# Substitutions in an antibody Fv against an ABM domain-containing protein

An aspartate on a helix of the target, an ABM domain-containing protein, sits where the two chains of this antibody Fv meet: VH reaches it with an arginine and VL with a serine. Glutamates lie to one side of it, and a more hydrophobic patch of leucine, cysteine and isoleucine lies to the other.

Target sequence: MAKSDTSCSVYPHFKVPEENIEDFLQLCECFVEKTKKEKKCLHYSFSINGSEVRCRESYSDADGVLFHLANVGGILNQALQISELVRVEVHGSESELEKLKAPLQNFNVQYFSLKYGFRH

Starting Fv: VH: QVQLVQSGAEVKKPGASVKVSCKAFGYTFTDHKIHWVRQAPGQGLEWVGWIDPKSGYAKYAQKFQGRVTMTRDTSISTAYMELSRLRSDDTAVYYCARLFLEKGRRSLDVWGQGTMVTVSS VL: DIQMTQSPSSVSASVGDRVTIACRASQDVHTFLNWYQQRPGKAPQLLIYAASSLESGVPSRFSGSGSGTDFTLTINSLQPEDFATYYCQQGLTSPFTFGGGTKLEIK

Predicted complex (target, then binder):
Amino acid sequence: MAKSDTSCSVYPHFKVPEENIEDFLQLCECFVEKTKKEKKCLHYSFSINGSEVRCRESYSDADGVLFHLANVGGILNQALQISELVRVEVHGSESELEKLKAPLQNFNVQYFSLKYGFRH
Amino acid sequence: QVQLVQSGAEVKKPGASVKVSCKAFGYTFTDHKIHWVRQAPGQGLEWVGWIDPKSGYAKYAQKFQGRVTMTRDTSISTAYMELSRLRSDDTAVYYCARLFLEKGRRSLDVWGQGTMVTVSS
Amino acid sequence: DIQMTQSPSSVSASVGDRVTIACRASQDVHTFLNWYQQRPGKAPQLLIYAASSLESGVPSRFSGSGSGTDFTLTINSLQPEDFATYYCQQGLTSPFTFGGGTKLEIK
Repeated sequence: MAKSDTSCSVYPHFKVPEENIEDFLQLCECFVEKTKKEKKCLHYSFSINGSEVRCRESYSDADGVLFHLANVGGILNQALQISELVRVEVHGSESELEKLKAPLQNFNVQYFSLKYGFRH
Repeated sequence: QVQLVQSGAEVKKPGASVKVSCKAFGYTFTDHKIHWVRQAPGQGLEWVGWIDPKSGYAKYAQKFQGRVTMTRDTSISTAYMELSRLRSDDTAVYYCARLFLEKGRRSLDVWGQGTMVTVSS
Repeated sequence: DIQMTQSPSSVSASVGDRVTIACRASQDVHTFLNWYQQRPGKAPQLLIYAASSLESGVPSRFSGSGSGTDFTLTINSLQPEDFATYYCQQGLTSPFTFGGGTKLEIK
């Protein structure tokens, strides 16, 4: 279970000024539509509480995370012009997380090593 | 049936202010943002900004920041655009337009007839 | 800001011709691209939204295509009433910028 579970979960935290919420939600539609085509994406959703927007993402492995970042990089740049990316949490096995540290070094990432759990 | 009706033409001197009105008919005024777009004689369309009638929040193009104010009166379904410290290059037709928003669509589906503002010494 | 570039700036064509107008965005606008028609002395009118969807009441000789950064408006079998200026506009994010316009003149 833990040894063979290569999945990575990613949790970006956005803070969005009220005047930019509608534009940001439009970009969320764009994120979702582009991410639907990613074969390694297992789950992808945006949730909102006022000015706080969270994305919950899961990928079959670290390569899925890196492909996603490349695939939506343009949309992310557009989103960052109208919001603040406060932090990103990344959860996965130690071996998968190690693959992400260098490629994600320019983001404010907090890494969480999987210790217990399952995935069907 | 959906209609936006604007106030009449204005002639102003440099340094003055102008306030253009845009009255909405045939739909729930607070459900749609109102955009303002201007067109100088012989020129193209230039986006000025929008107002959200529900909240009263507005966003302006950088070029107009500090000189334009957009307001509304929901009791009479009317949006306003005020432009201050007028210059001759502010001479234009000023349009209001309704933003129609739905999944996959953001477009200005209904336009007012336009208000000519002439700035001359 | 997302810059919108139209070409050509003007075109002369005959009744019955097929005319194509191009619009390019400086950034990916996905399918959030609108086309407007402005007849002389009149307000603009929405023709096409979401890159390719015809607004209600627009004749079927108008069509739009493209996504991302490259978009096209096509008028098949040009009619005298199509003499107008055409504008593209991105609807993705503020500011909602317009192309410079394409003036269509009937020969």

All structures and effects described here come from computer prediction, not from measurement. Antibody residues are marked VH or VL and numbered sequentially along each chain, and unmarked residues belong to the target. Each round is compared with the baseline, the best design up to that point.

## Round 1: VH Trp50His/Lys59Tyr

VH Trp50His/Lys59Tyr, both in CDR-H2, is computed to be unfavorable. In the baseline, VH Trp50 grazes target Glu19 and VH Lys59 hydrogen bonds to Asn20. The variant cannot be placed reliably on the target, so its contacts are unknown. Losing a positive charge beside an acidic surface may hurt, as may shrinking the large indole ring. Neither substitution is kept.

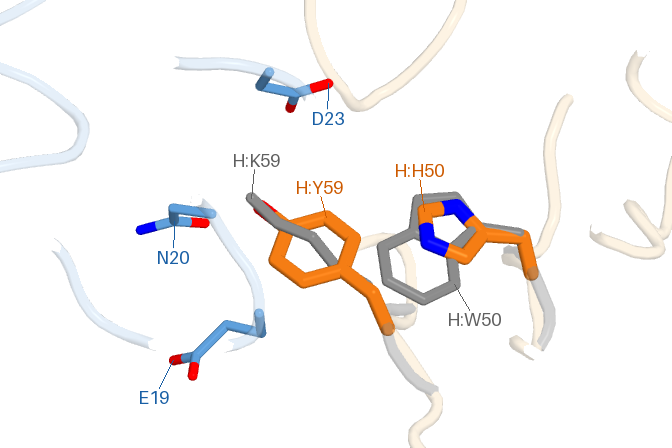
VH Trp50His/Lys59Tyr is overlaid on the baseline pose near target Glu19, Asn20 and Asp23, with old side chains gray, new ones orange and target residues blue. Only one of the repeated predictions is pictured each time, with dashes for its possible hydrogen bonds; only those that persist from model to model count as bonds in the text.

## Round 2: VH Lys59Thr/Leu99His

With VH Lys59Thr/Leu99His, predicted affinity falls, and the baseline stands. Threonine is uncharged and probably too short to reproduce the lysine's hydrogen bond to target Asn20. VH Leu99, in CDR-H3, has only marginal contact with Glu22, though a polar ring there could disturb the loop. No dependable pose is available to check either idea, and VH Lys59 again changes alongside a second residue, so its own share is unclear.

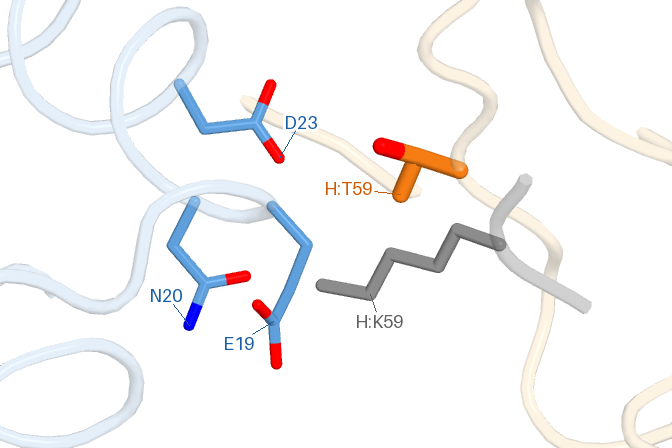
VH Lys59Thr is shown with target Glu19, Asn20 and Asp23.

## Round 3: VH Lys33Tyr / VL Ser94Gly

VH Lys33Tyr / VL Ser94Gly comes out behind in the prediction and is dropped. VH Lys33, in CDR-H1, lies against target Glu22 and forms a salt bridge with it. VL Ser94, in CDR-L3, hydrogen bonds to Asp23 through both backbone and side chain. The variant's placement is uncertain, but tyrosine lacks the charge and glycine the hydroxyl, so both target carboxylates plausibly lose a partner.

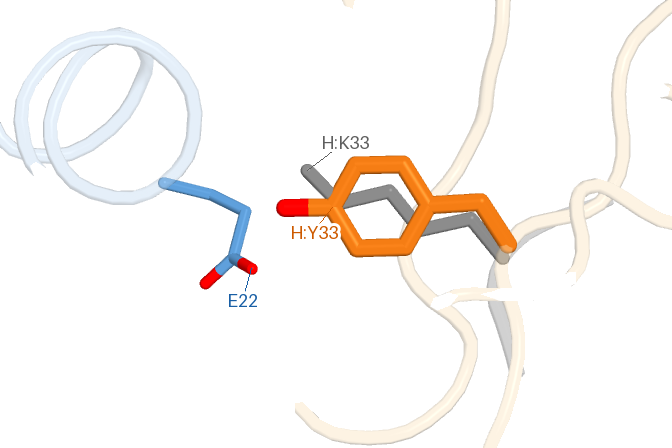
VH Lys33Tyr is shown beside target Glu22.

## Round 4: VL Asp28Glu/Phe32Tyr

VL Asp28Glu/Phe32Tyr, in CDR-L1, leaves predicted affinity about level. VL position 28 bonds to target Gln78 through its backbone, which either acid can do. VL Tyr32 preserves the ring's packing against Gln26 and Cys30 and adds hydrogen bonds to Gln26 and Glu29. These may only repay the cost of taking polar groups out of water. The baseline is unchanged.

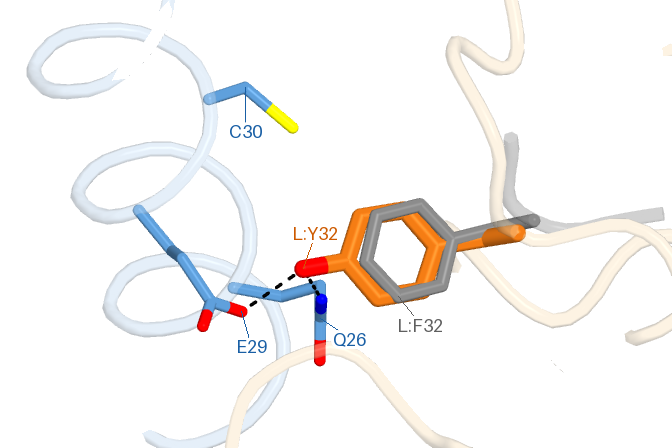
VL Phe32Tyr appears with target Gln26, Glu29 and Cys30.

## Round 5: VL Ser94Thr

VL Ser94Thr makes computed binding go up sharply, and the variant becomes the baseline. Threonine retains serine's backbone and side-chain hydrogen bonds to target Asp23, while elsewhere VH Lys59 gains packing against Glu19. As the only substitution, it earns the credit, although the contacts change little for so large an effect. One interpretation is that its branched side chain fills space and holds the hydroxyl in a good orientation toward the carboxylate.

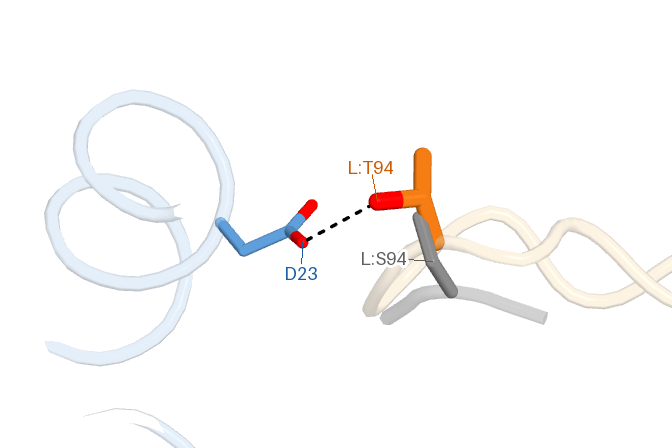
VL Ser94Thr is shown next to target Asp23.

## Round 6: VL Gln27Ser

VL Gln27Ser is computed to be roughly neutral and is not carried forward. This CDR-L1 glutamine hydrogen bonds to target Gln78 in the starting model, but in the current baseline it only brushes Gln78 and Gln81. Serine keeps a faint contact with Gln78, which suggests there is little to lose by shortening the side chain.

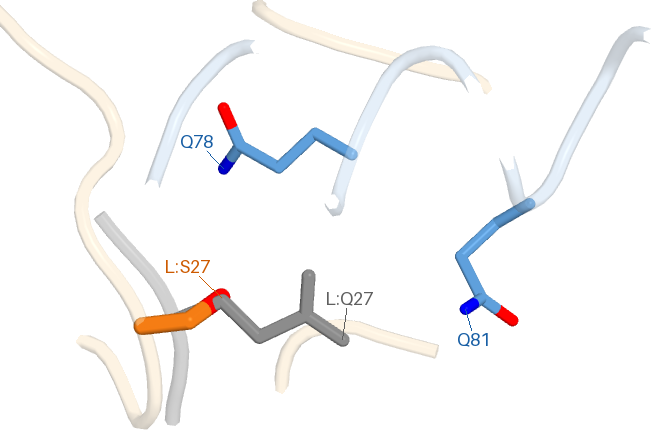
VL Gln27Ser is drawn with target Gln78 and Gln81.

## Round 7: VH Lys103His / VL Gln27Asn

Computed binding holds about steady with VH Lys103His / VL Gln27Asn, so the baseline stays. VH Lys103, in CDR-H3, sits near the like charge of target Lys36. Histidine removes that pairing and rests against Glu29, while VL Asn27 remains at the fringe of Gln78. The apparent relief brings no net gain, perhaps because flexible lysines can easily avoid each other.

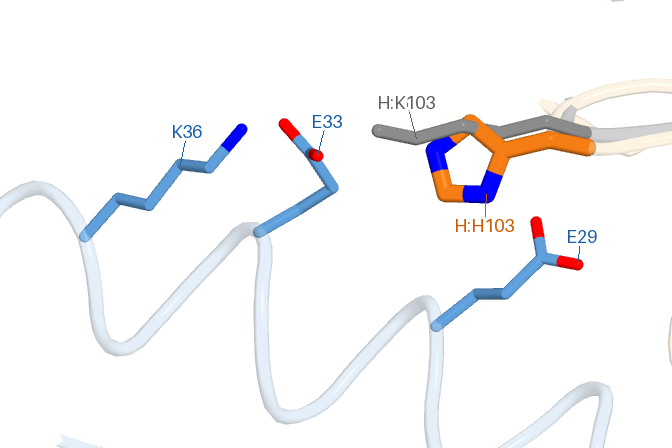
VH Lys103His is shown among target Glu29, Glu33 and Lys36.

## Round 8: VH Tyr57Leu/Lys103Pro

Predicted affinity rises with VH Tyr57Leu/Lys103Pro, and both substitutions join the baseline. In CDR-H2, VH Leu57 lies against target Glu18 and Glu19 as the tyrosine does, but gives up the hydrogen bond to Glu19. VH Pro103 removes the positive charge near Lys36 and just reaches Glu29. Leucine may suit the aliphatic stems of the glutamates, and proline may stiffen CDR-H3, but the gain cannot be assigned to either alone.

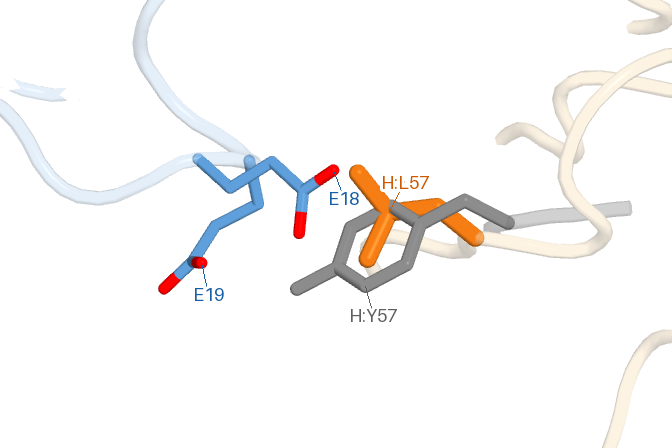
VH Tyr57Leu appears beside target Glu18 and Glu19.

## Round 9: VH Leu101Lys / VL Leu92Met

For VH Leu101Lys / VL Leu92Met, predicted affinity is lower, and both leucines stay. In CDR-H3, VH Lys101 contacts target Glu22 much as leucine does, without forming a salt bridge. In CDR-L3, VL Met92 maintains the contact with Leu27 and extends to Cys30. The contacts do not explain the loss. Possible costs are a partly buried, unpaired charge and the ordering of more flexible side chains.

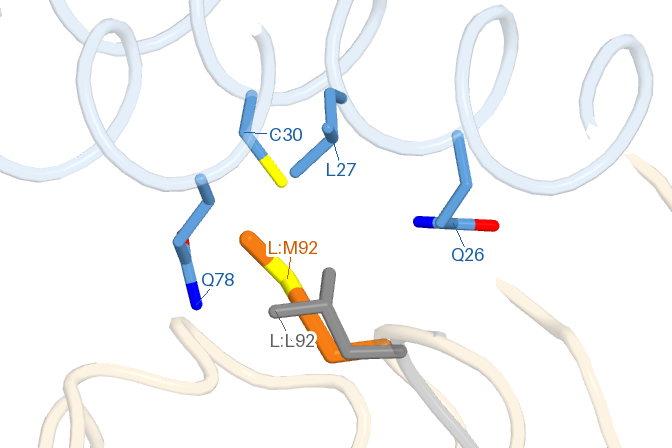
VL Leu92Met is shown with target Gln26, Leu27, Cys30 and Gln78.

## Round 10: VH Pro103Tyr / VL Gly91Ala

VH Pro103Tyr / VL Gly91Ala comes out about even in the prediction and is not adopted. Where proline skims target Glu29, VH Tyr103 lies against Glu29 and Glu33 and hydrogen bonds to the latter. VL position 91, in CDR-L3, has minimal contact with Gln26 as either glycine or alanine. As in round 7, added contact at VH position 103 comes without a net benefit.

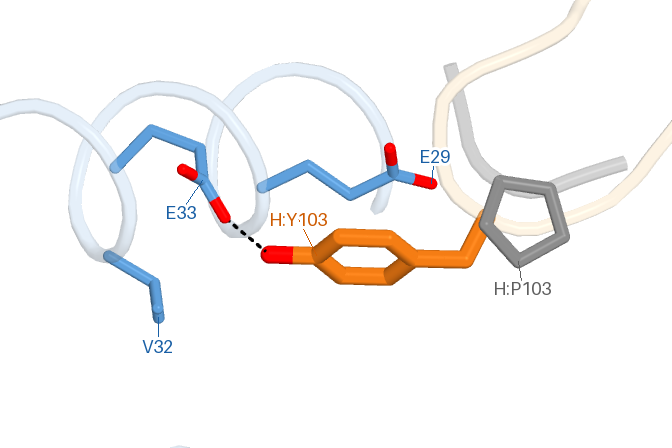
VH Pro103Tyr is drawn with target Glu29, Val32 and Glu33.

## Round 11: VL Leu92Trp/Thr93Arg

With VL Leu92Trp/Thr93Arg, computed binding goes down steeply, and the baseline is retained. VL Leu92 and VL Thr93 both sit against target Leu27, and the threonine also meets Asp23. The variant has no trustworthy pose. Two much larger side chains, one of them charged, may crowd this hydrophobic contact and displace the adjacent VL Thr94.

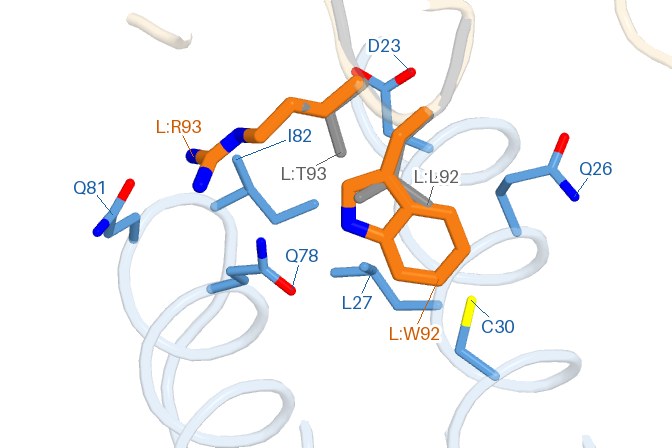
VL Leu92Trp/Thr93Arg is overlaid on the baseline pose with target Asp23, Gln26, Leu27, Cys30, Gln78, Gln81 and Ile82.

## Round 12: VL His30Gly/Gly91Glu

VL His30Gly/Gly91Glu is computed to be strongly unfavorable and is discarded. The ring of VL His30, in CDR-L1, covers target Cys30 and Ile75, and glycine has no side chain to replace it. VL Gly91 lightly touches Gln26, and glutamate there would bring bulk and negative charge toward an acidic helix. Either could be responsible, and the predicted complex is too uncertain to say more.

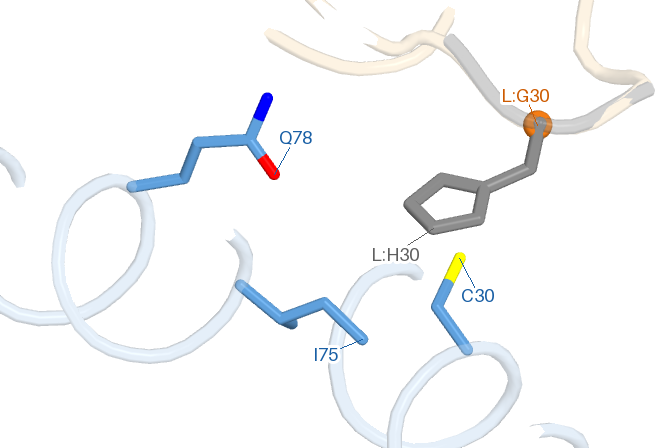
VL His30Gly is overlaid on the baseline pose near target Cys30, Ile75 and Gln78.

## Round 13: VH Trp50Tyr/Arg106Tyr

VH Trp50Tyr/Arg106Tyr comes out far behind in the prediction, leaving the baseline in place. VH Arg106, in CDR-H3, forms salt bridges with target Glu22 and Asp23 and lies along both and Gln26. Tyrosine keeps the Gln26 packing and hydrogen bonds to Asp23, but the salt bridges disappear. VH Tyr50 trades tryptophan's packing against Glu19 for a hydrogen bond to that residue's backbone. Lost charge pairing is a likely cause, though neither substitution is tested alone.

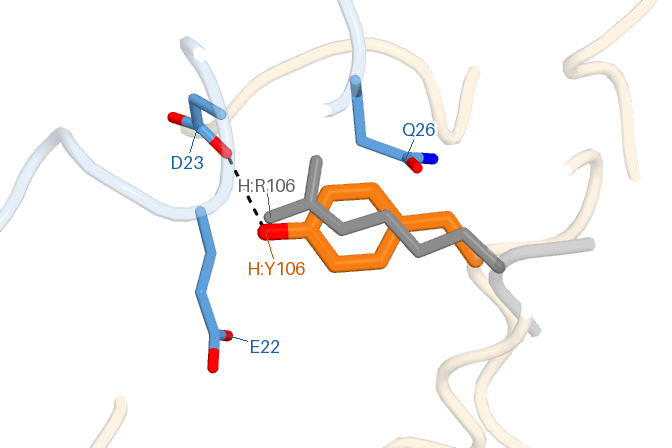
VH Arg106Tyr is shown with target Glu22, Asp23 and Gln26.

## Round 14: VH Ala58Thr / VL Thr93Leu

Predicted affinity is higher with VH Ala58Thr / VL Thr93Leu, and both are kept. VH position 58, in CDR-H2, hardly engages target Glu19 before or after. VL Leu93 preserves threonine's packing against Asp23 and Leu27 and also reaches Gln78. A larger nonpolar surface beside Leu27 could explain the gain, but a contribution from VH Thr58 cannot be excluded.

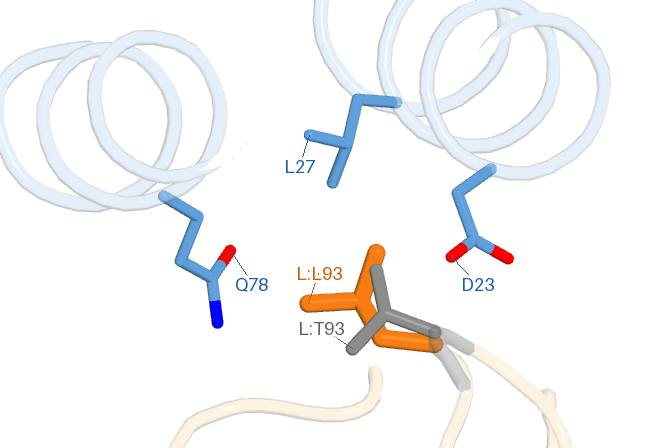
VL Thr93Leu appears with target Asp23, Leu27 and Gln78.

## VH Tyr57Leu/Ala58Thr/Lys103Pro with VL Thr93Leu/Ser94Thr

The best design overall combines the substitutions of rounds 5, 8 and 14. Its predicted affinity is far higher than that of the starting Fv, and its interface is modelled with confidence.

Final Fv: VH: QVQLVQSGAEVKKPGASVKVSCKAFGYTFTDHKIHWVRQAPGQGLEWVGWIDPKSGLTKYAQKFQGRVTMTRDTSISTAYMELSRLRSDDTAVYYCARLFLEPGRRSLDVWGQGTMVTVSS VL: DIQMTQSPSSVSASVGDRVTIACRASQDVHTFLNWYQQRPGKAPQLLIYAASSLESGVPSRFSGSGSGTDFTLTINSLQPEDFATYYCQQGLLTPFTFGGGTKLEIK

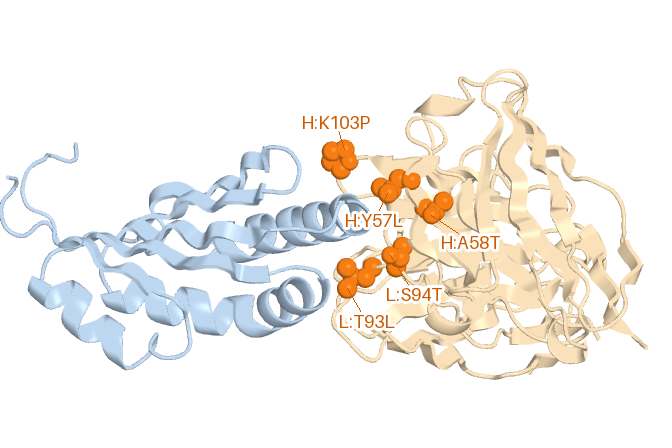
The whole final complex is shown with the target pale blue, the Fv pale orange and the side chains that differ from the start as orange spheres.

## What this target wants from a binder

The predictions favor positive charge and hydrogen bond donors around target Glu22 and Asp23. In the final model, VH Lys33 pairs with Glu22, VH Lys59 with Asp23, and VH Arg106 with both. Threonine at VL position 94 also bonds to Asp23, and its advantage over serine is the only gain traced to a single substitution.

Around this polar center, the models favor moderately sized nonpolar side chains: leucines at VL positions 92 and 93 against target Leu27, and at VH positions 57 and 101 against Glu18 and Glu22. Rings complete the surface, with VL His30 and VL Phe32 over Cys30 and VH Trp50 on Glu19. VL position 27 and VH position 103 appear tolerant.

The predictions argue against removing the central positive charges, stripping the ring from VL position 30, or putting very bulky or charged residues at VL positions 91 to 93, although each warning rests on paired substitutions. Extra hydrogen bonds toward target Glu29 and Glu33 come with no clear rise in predicted affinity.